Biochemist: The target is a transglycosylase SLT domain protein from Filifactor: MMCIGMLGIVTVIYSPQKYVLYPKRYHEYVLKYAEAYGVEENLIYAVMKAESRFYPYATSSKGAMGLMQVTEGTLDWISEKIDLRIQDPYDIEKNIQAGTWYLSTLQNTFDDIDLIIIAYNAGPGKTKEWMQEGILVPGQSNSSNLPYRETQQYIEKVKKYYTEYNKYYR

The starting design is a 70-residue minibinder: MSERERRAERNARRRLRALKELNRDMAELVRRHGGDGDDVDDPALASATRAHRASSPESDEQMLRLFARR

Predicted complex (target, then binder):
């Protein structure tokens, strides 16, 4: 009986932190497109948490939309490249598909998790510029040298979430 | 040249090609919709457009070296 009581205590203490702070929301869609595009599920969750905190109707002042904060211009680009027609950018599945595909294109370009995350926020062109200027060096910590405070805070947040997701959900 | 070095060089060329295609495709999207990239409100599209317009053999060579991680 003592083992049951101790298990209950551990479950209460551990489970709320894991399931409340680092949920695997929309897992069926995340799994589907992680597999389709070769992107780690835990990276998708980390980006989604940082972009929207899993709120499907999140909208930024710059017009970024939904779970993975895709913009209309980015959605137009995606629809032309992979014939993905998104009528509602706040649709849970379609938003996850679009953001995951964009992550996959960045992953194919930048073989460094920091650079992939920075490019998701600032764009691949700015990331290239920062590499050429010596601000970003593959394989090194890069967040402290970034000239945009938003991008610096963004990569710090996503890397924290990615670390926690990897801890909880190997 | 070792096999590891040849593989790293092939990977760096693949990544440079992917970067150039990505920036070009985004720039073409902006251009077809009447933009010049400077007043686009999508940071990713804007940065890709500027990087595509600034591309040169010298910038490509520099990126190849950076992607080769030396």
């Amino acid at each position: 009986m003592m083992c049951i009581g101790m298990l209950g205590i551990v479950t209460v203490i551990y489970s709320p932190q894991k399931y409340v702070l680092y949920p695997k929301r929309y897992h069926e869609y995340v799994l589907k497109y992680a597999e389709a595009y070769g992107v780690e599920e835990n990276l998708i969750y980390a980006v989604m948490k940082a972009e929207s905190r899993f709120y499907p109707y999140a909208t930024s002042s710059k017009g970024a939309m939904g779970l993975m904060q895709v913009t209309e211009g980015t959605l137009d680009w995606i629809s032309e490249k992979i014939d993905l027609r998104i009528q509602d950018p706040y649709d849970i599945e379609k938003n996850i598909q679009a953001g995951t595909w964009y992550l996959s294109t960045l992953q194919n370009t930048f073989d460094d998790i920091d650079l992939i995350i920075i490019a998701y926020n600032a764009g691949p062109g700015k990331t290239k510029e920062w590499m050429q200027e010596g601000i970003l060096v593959p394989g090194q910590s890069n967040s402290s040298n970034l000239p945009y405070r938003e991008t610096q805070q963004y990569i710090e947040k996503v890397k924290k979430y990615y670390t926690e997701y990897n801890k909880y959900y190997r | 040249m070792s096999e590891r070095e040849r593989r790293a060089e092939r990977n760096a060329r693949r990544r440079l090609r992917a970067l150039k295609e990505l920036n070009r495709d985004m720039a073409e999207l902006v251009r077809r919709h009447g933009g010049d990239g400077d007043d686009v409100d999508d940071p990713a599209l804007a940065s890709a457009t500027r990087a595509h317009r600034a591309s040169s053999p010298e910038s490509d060579e520099q990126m190849l070296r950076l992607f080769a991680r030396r």

How does it sit?

Structural biologist: All structures and binding outcomes here are computed, not measured. The binder's first helix lays L19 against target T109, F110, P124 and K128, and L22, M26 and L29 around target W77. Its D25 and R32 form salt bridges with target K81 and E80. D42, in a loop, hydrogen-bonds to target T71, the second helix crosses target G125, and the third covers target M131 and Q132. This is our first baseline.

Biochemist: Does N23E+Q62R make it a better or a worse binder?

Structural biologist: A much worse one, as predicted, with no reliable pose. N23 originally grazes target P124, G125 and K128, while Q62 packs against target Q132 and hydrogen-bonds to its backbone. Both neutral amides become charged, and either change could be responsible.

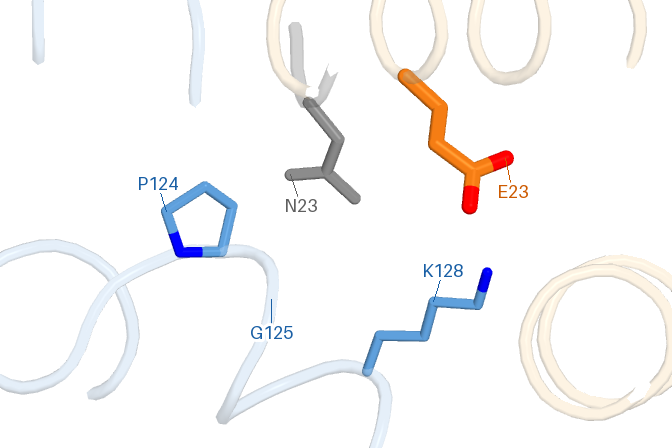
N23E overlaid on the baseline pose, with the old side chain gray, the new one orange, and target P124, G125 and K128 blue. Throughout, dashed lines are the polar contacts of just the one model drawn; only those that persist from model to model count as bonds in the text.

Biochemist: Gain, loss or no change from N23V+Q62D?

Structural biologist: A large predicted loss, again without a dependable placement. Valine has no hydrogen-bonding side chain, and aspartate may be too short to reach target Q132 as glutamine does.

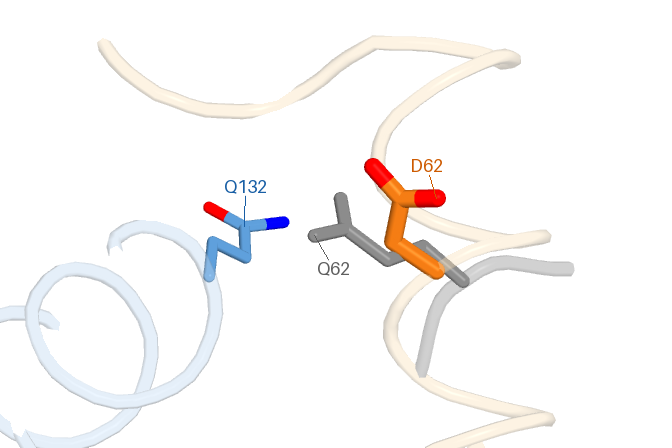
Q62D beside target Q132.

Biochemist: Does D25K+D42Q lose or gain affinity relative to the baseline?

Structural biologist: It is predicted to lose a great deal, and its contacts are uncertain. Lysine puts a positive charge where D25 pairs with target K81, so repulsion is plausible. The longer glutamine may also disturb the loop's hydrogen bond to target T71.

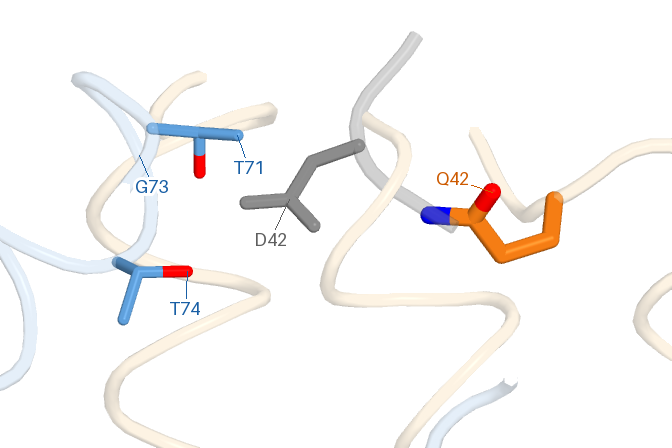
D42Q overlaid on the baseline pose, with target T71, G73 and T74.

Biochemist: Is D41F+P43L a better or a worse binder?

Structural biologist: Far worse in the prediction, with no clear binding mode. D41 and P43 only brush target K62 and A122, respectively, so lost contacts explain little. Two larger hydrophobic residues might reshape the turn into the second helix.

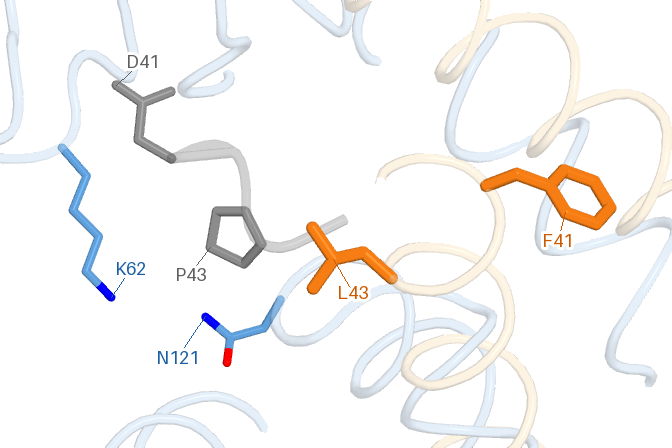
D41F+P43L overlaid on the baseline pose, with target K62 and N121.

Biochemist: Gain, loss or no change with L19K+R69Y?

Structural biologist: A heavy computed loss, leaving no trustworthy pose. L19 nestles against target F110 and its neighbours, where burying a charge near target K128 would probably be costly. R69 has no lasting target contact, which makes L19K the likelier cause, though the pair cannot prove it.

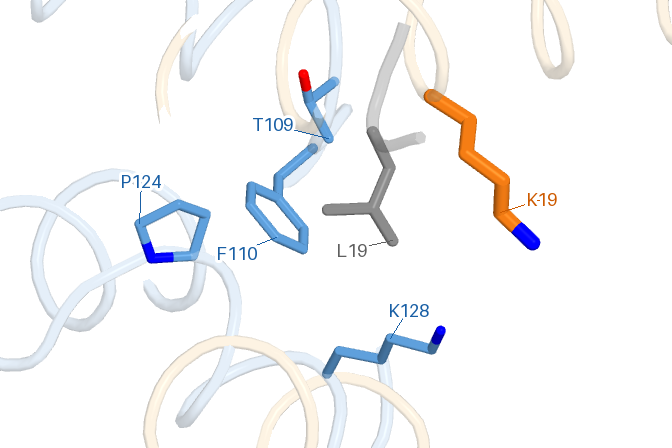
L19K overlaid on the baseline pose, with target T109, F110, P124 and K128.

Biochemist: Does L19T+A44F gain affinity or lose it?

Structural biologist: Predicted affinity falls sharply. Of leucine's target partners, the smaller threonine keeps only K128. F44 packs against target N121, A122 and G123, where alanine makes little contact, and binder D42 trades packing on target T71 for a hydrogen bond to the G73 backbone. The new packing may fail to repay the loss at 19, or may itself crowd the interface.

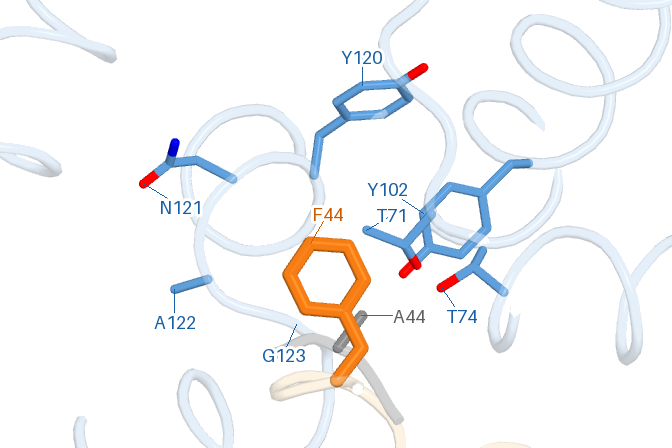
A44F with target residues including Y102, N121, A122 and G123.

Biochemist: Does E9L+S47G give a better or a worse binder?

Structural biologist: A far better one, by prediction, and it becomes the baseline. Position 9 makes no steady target contact either way. In the second helix, S47 packs against target G125 and K126 and bonds to the K126 backbone, whereas glycine only skims them. Binder P43 gains a backbone-to-backbone hydrogen bond with target G123, while L29 and L45 lose packing on target D76 and G73. Removing the side chain may let the helix settle better, but E9L could also contribute.

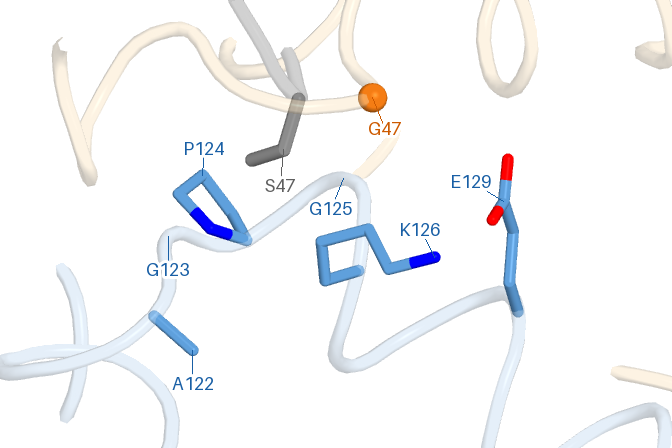
S47G beside target A122 through K126 and E129.

Biochemist: Gain, loss or no change from R14V+N23W on that baseline?

Structural biologist: A large modelled loss, with no convincing pose. In this baseline R14 has no stable target contact, but N23 hydrogen-bonds to the backbone of target G125. Tryptophan probably sacrifices that bond and needs much more room.

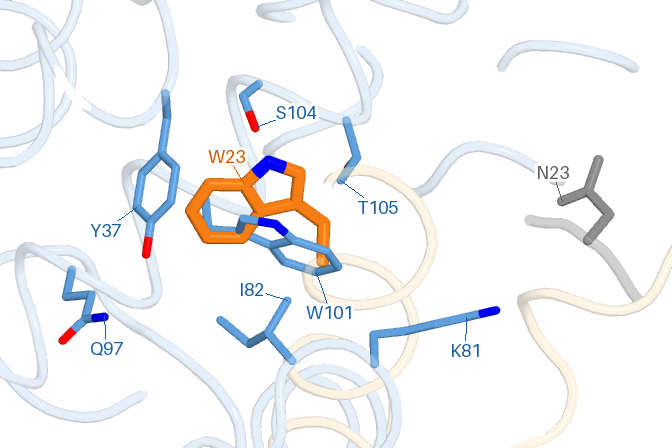
N23W overlaid on the baseline pose, with target residues including K81, W101 and T105.

Biochemist: Does L19E+N23I lose or gain affinity?

Structural biologist: It loses heavily in the prediction and cannot be placed reliably. Glutamate brings charge to leucine's spot on target T109, F110 and K128, and isoleucine cannot reproduce asparagine's bond to target G125. Either mismatch could suffice.

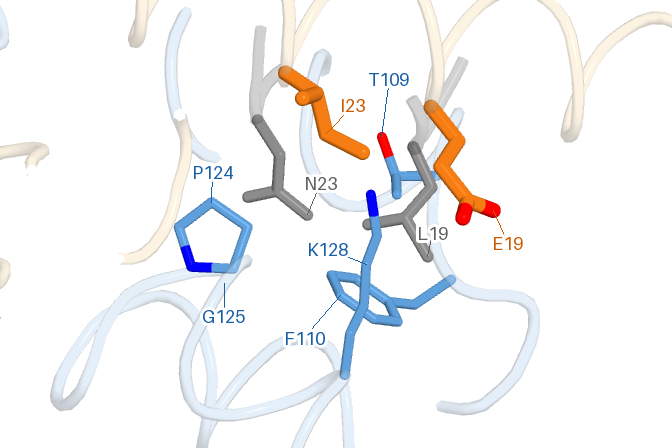
L19E+N23I with target T109, F110, P124, G125 and K128.

Biochemist: Better or worse with P43W+R70Y?

Structural biologist: Binding is expected to be much worse, and the pose is unresolved. P43 rests on target A122 and bonds through its backbone to target G123, while R70 forms a salt bridge with target D111. Tryptophan may crowd the first site, and tyrosine lacks the charge for the second.

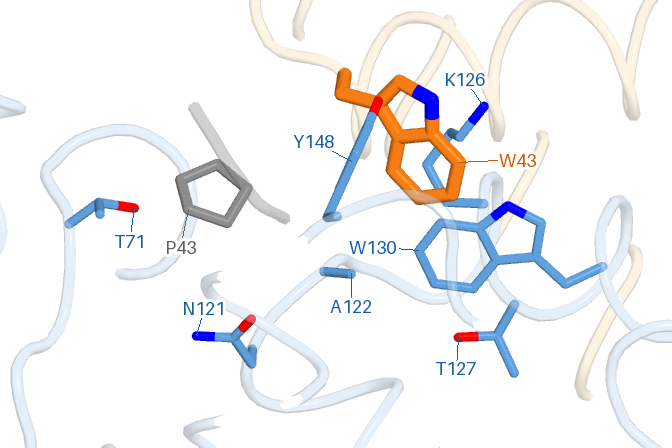
P43W overlaid on the baseline pose, with target residues including N121, A122 and W130.

Biochemist: Is D25Q+R50D a gain, a loss or neither?

Structural biologist: A steep predicted loss, without a credible pose. D25 packs against and hydrogen-bonds to target W77 and pairs with target K81. R50 pairs with target E129, despite target K126 nearby. The mutations remove both charge pairings, and aspartate at 50 may repel E129.

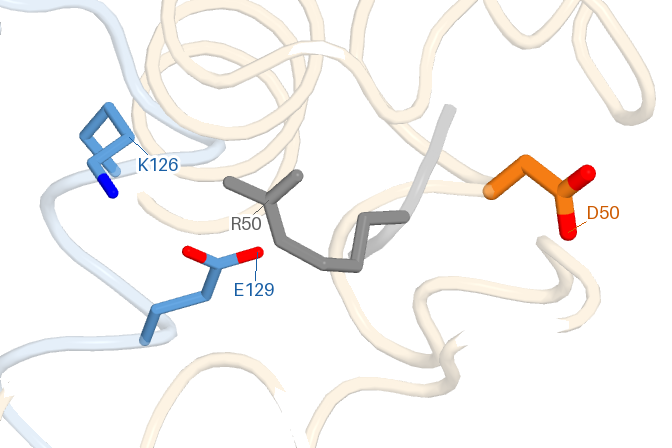
R50D overlaid on the baseline pose, with target K126 and E129.

Biochemist: Does affinity rise or fall with D25W+D41E?

Structural biologist: Computed affinity falls a long way, and no placement is secure. Both aspartates form salt bridges in the baseline, D25 with target K81 and D41 with target K62. Glutamate keeps the charge and tryptophan does not, so I suspect position 25, although extra length at 41 could matter.

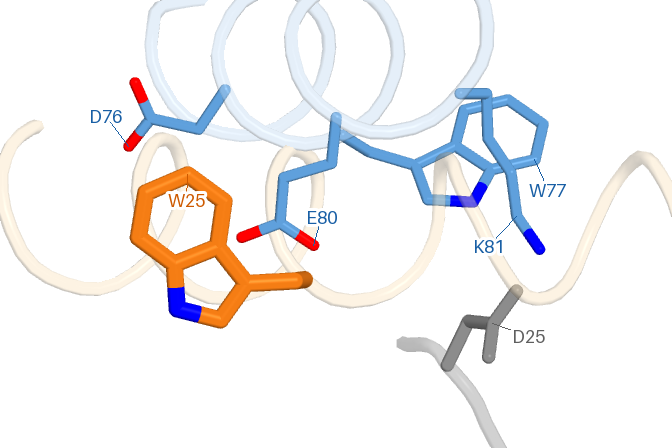
D25W overlaid on the baseline pose, with target D76, W77, E80 and K81.

Biochemist: Does L29F+V30A make a better or a worse binder?

Structural biologist: A better one in the prediction, so both mutations join the baseline. L29 packs only against target W77, while phenylalanine also reaches D76 and E80, plausibly because its broad ring covers more of that target helix. Position 30 has no steady target contact before or after, and its share is unknown. Elsewhere, binder R15 gains hydrogen bonds to the backbone of target Q107, N108 and T109. The binder gives up E21's salt bridge to target K81, D42's packing on target T71 and P43's bond to target G123.

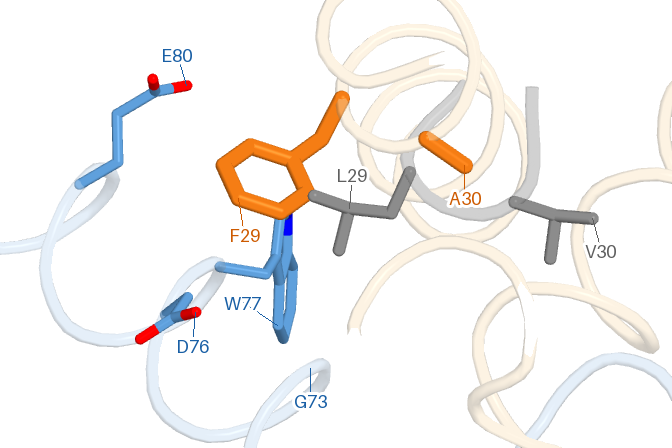
L29F+V30A with target G73, D76, W77 and E80.

Biochemist: Gain, loss or no change from H33M+A48G?

Structural biologist: A large predicted loss, which the contacts explain poorly. Methionine loses histidine's faint touch on target E80, and position 48 grazes target G125 either way. Binder M26 gains packing on target Y102, while D42 loses its bond to the target G73 backbone. A second glycine beside G47 may destabilize the binder's helix.

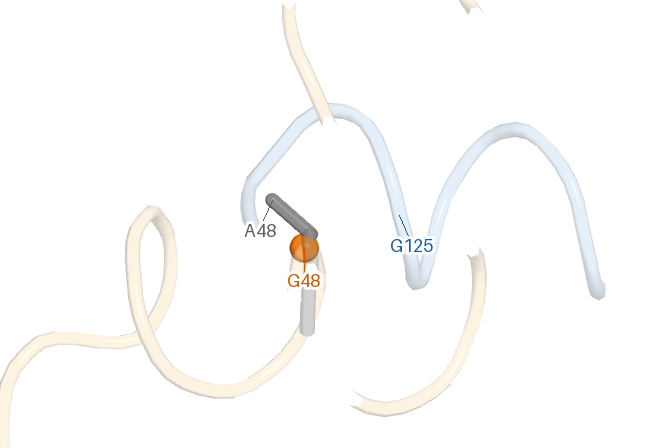
A48G beside target G125.

Biochemist: Does R15I+D25K lose or gain affinity against the baseline?

Structural biologist: It loses much of its modelled affinity and has no well-defined pose. Isoleucine can supply neither R15's bonds to the target backbone nor its salt bridge with target D111. D25K again reverses the charge facing target K81, so both mutations are suspect.

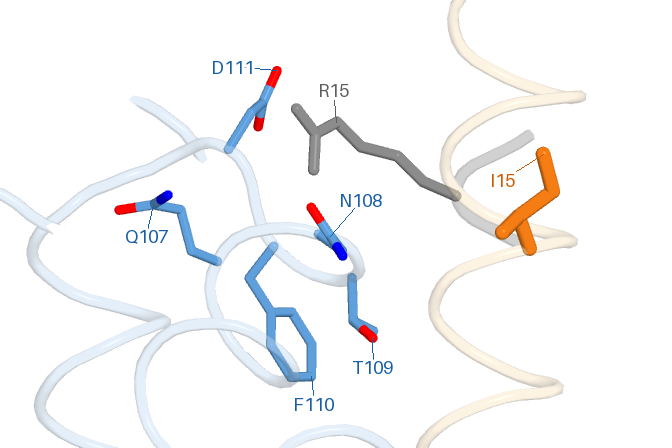
R15I overlaid on the baseline pose, with target Q107 through D111.

Biochemist: Is H33R+S56T better or worse?

Structural biologist: Neither; predicted binding stays comparable, and the baseline stands. H33 only brushes target E80, and arginine finds no lasting partner. Loop position 56 has none as serine or threonine. Binder S59 loses a hydrogen bond to target Q132, apparently at little net cost.

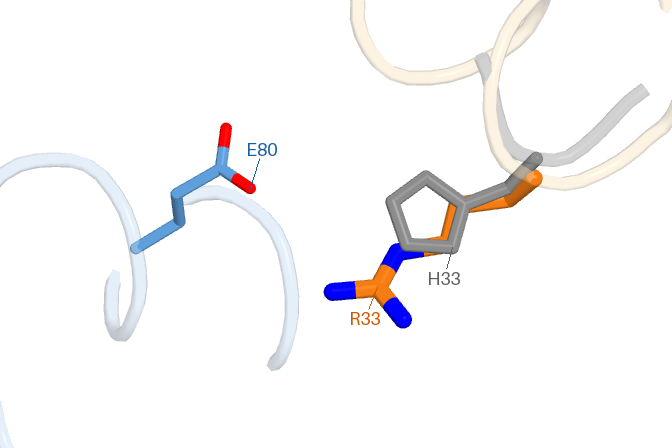
H33R with target E80.

Biochemist: Gain, loss or no change from R15Y+L19M?

Structural biologist: A large computed loss. Tyrosine packs against and hydrogen-bonds to target D111, but lacks arginine's salt bridge and backbone bonds. Methionine keeps leucine's target partners, T109, F110 and K128. Binder R14 and Q62 also lose hydrogen bonds to target N108 and Q132. The contacts point toward R15Y, though nothing isolates it.

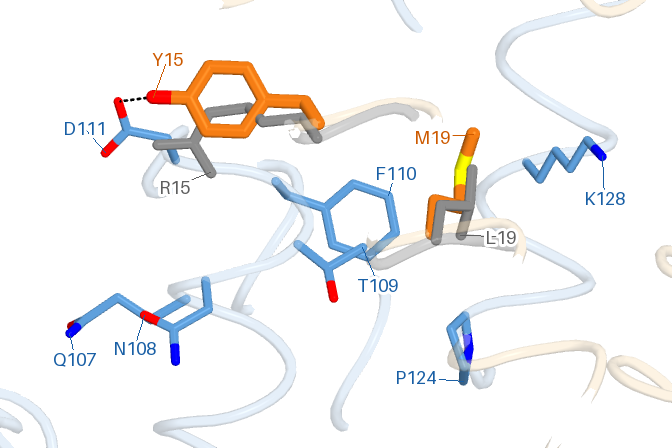
R15Y+L19M with target Q107 through D111, P124 and K128.

Biochemist: Which design is best overall?

Structural biologist: The one carrying E9L+L29F+V30A+S47G, which has a confidently modelled interface and is predicted to bind far better than the start: MSERERRALRNARRRLRALKELNRDMAEFARRHGGDGDDVDDPALAGATRAHRASSPESDEQMLRLFARR

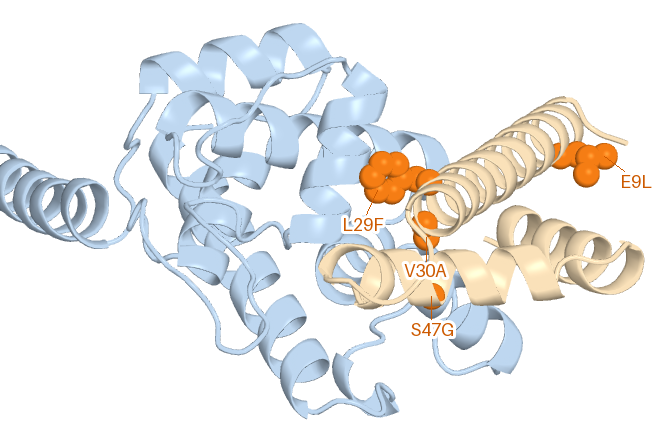
The whole final complex, with the target pale blue, the binder pale orange and side chains that differ from the start as orange spheres.

Biochemist: What does this target want from a binder?

Structural biologist: The predictions favor a hydrophobic face on the binder's first helix: leucine at 19 against target F110, L22 and M26 between target W77 and P124, and phenylalanine at 29 across target D76, W77 and E80. On the third helix, M63, L66 and F67 cover target M131, though no mutation tests them.

Around that face they favor matched charges, with binder R15, D25, R32, R50 and R70 opposite target D111, K81, E80, E129 and D111, respectively. They also favor side chains that hydrogen-bond to the target's backbone, notably arginine at 15, asparagine at 23, aspartate at 42 and glutamine at 62. Where the second helix crosses the target, the preferred combination is proline at 43, glycine at 47 and alanine at 48.

Because the mutations come in pairs, each single-position preference is an inference. With that caution, the predictions argue against charged or small polar residues at 19, replacing R15 or N23, removing the negative charge at 25, adding bulk at 43 or 44, and placing a second glycine at 48.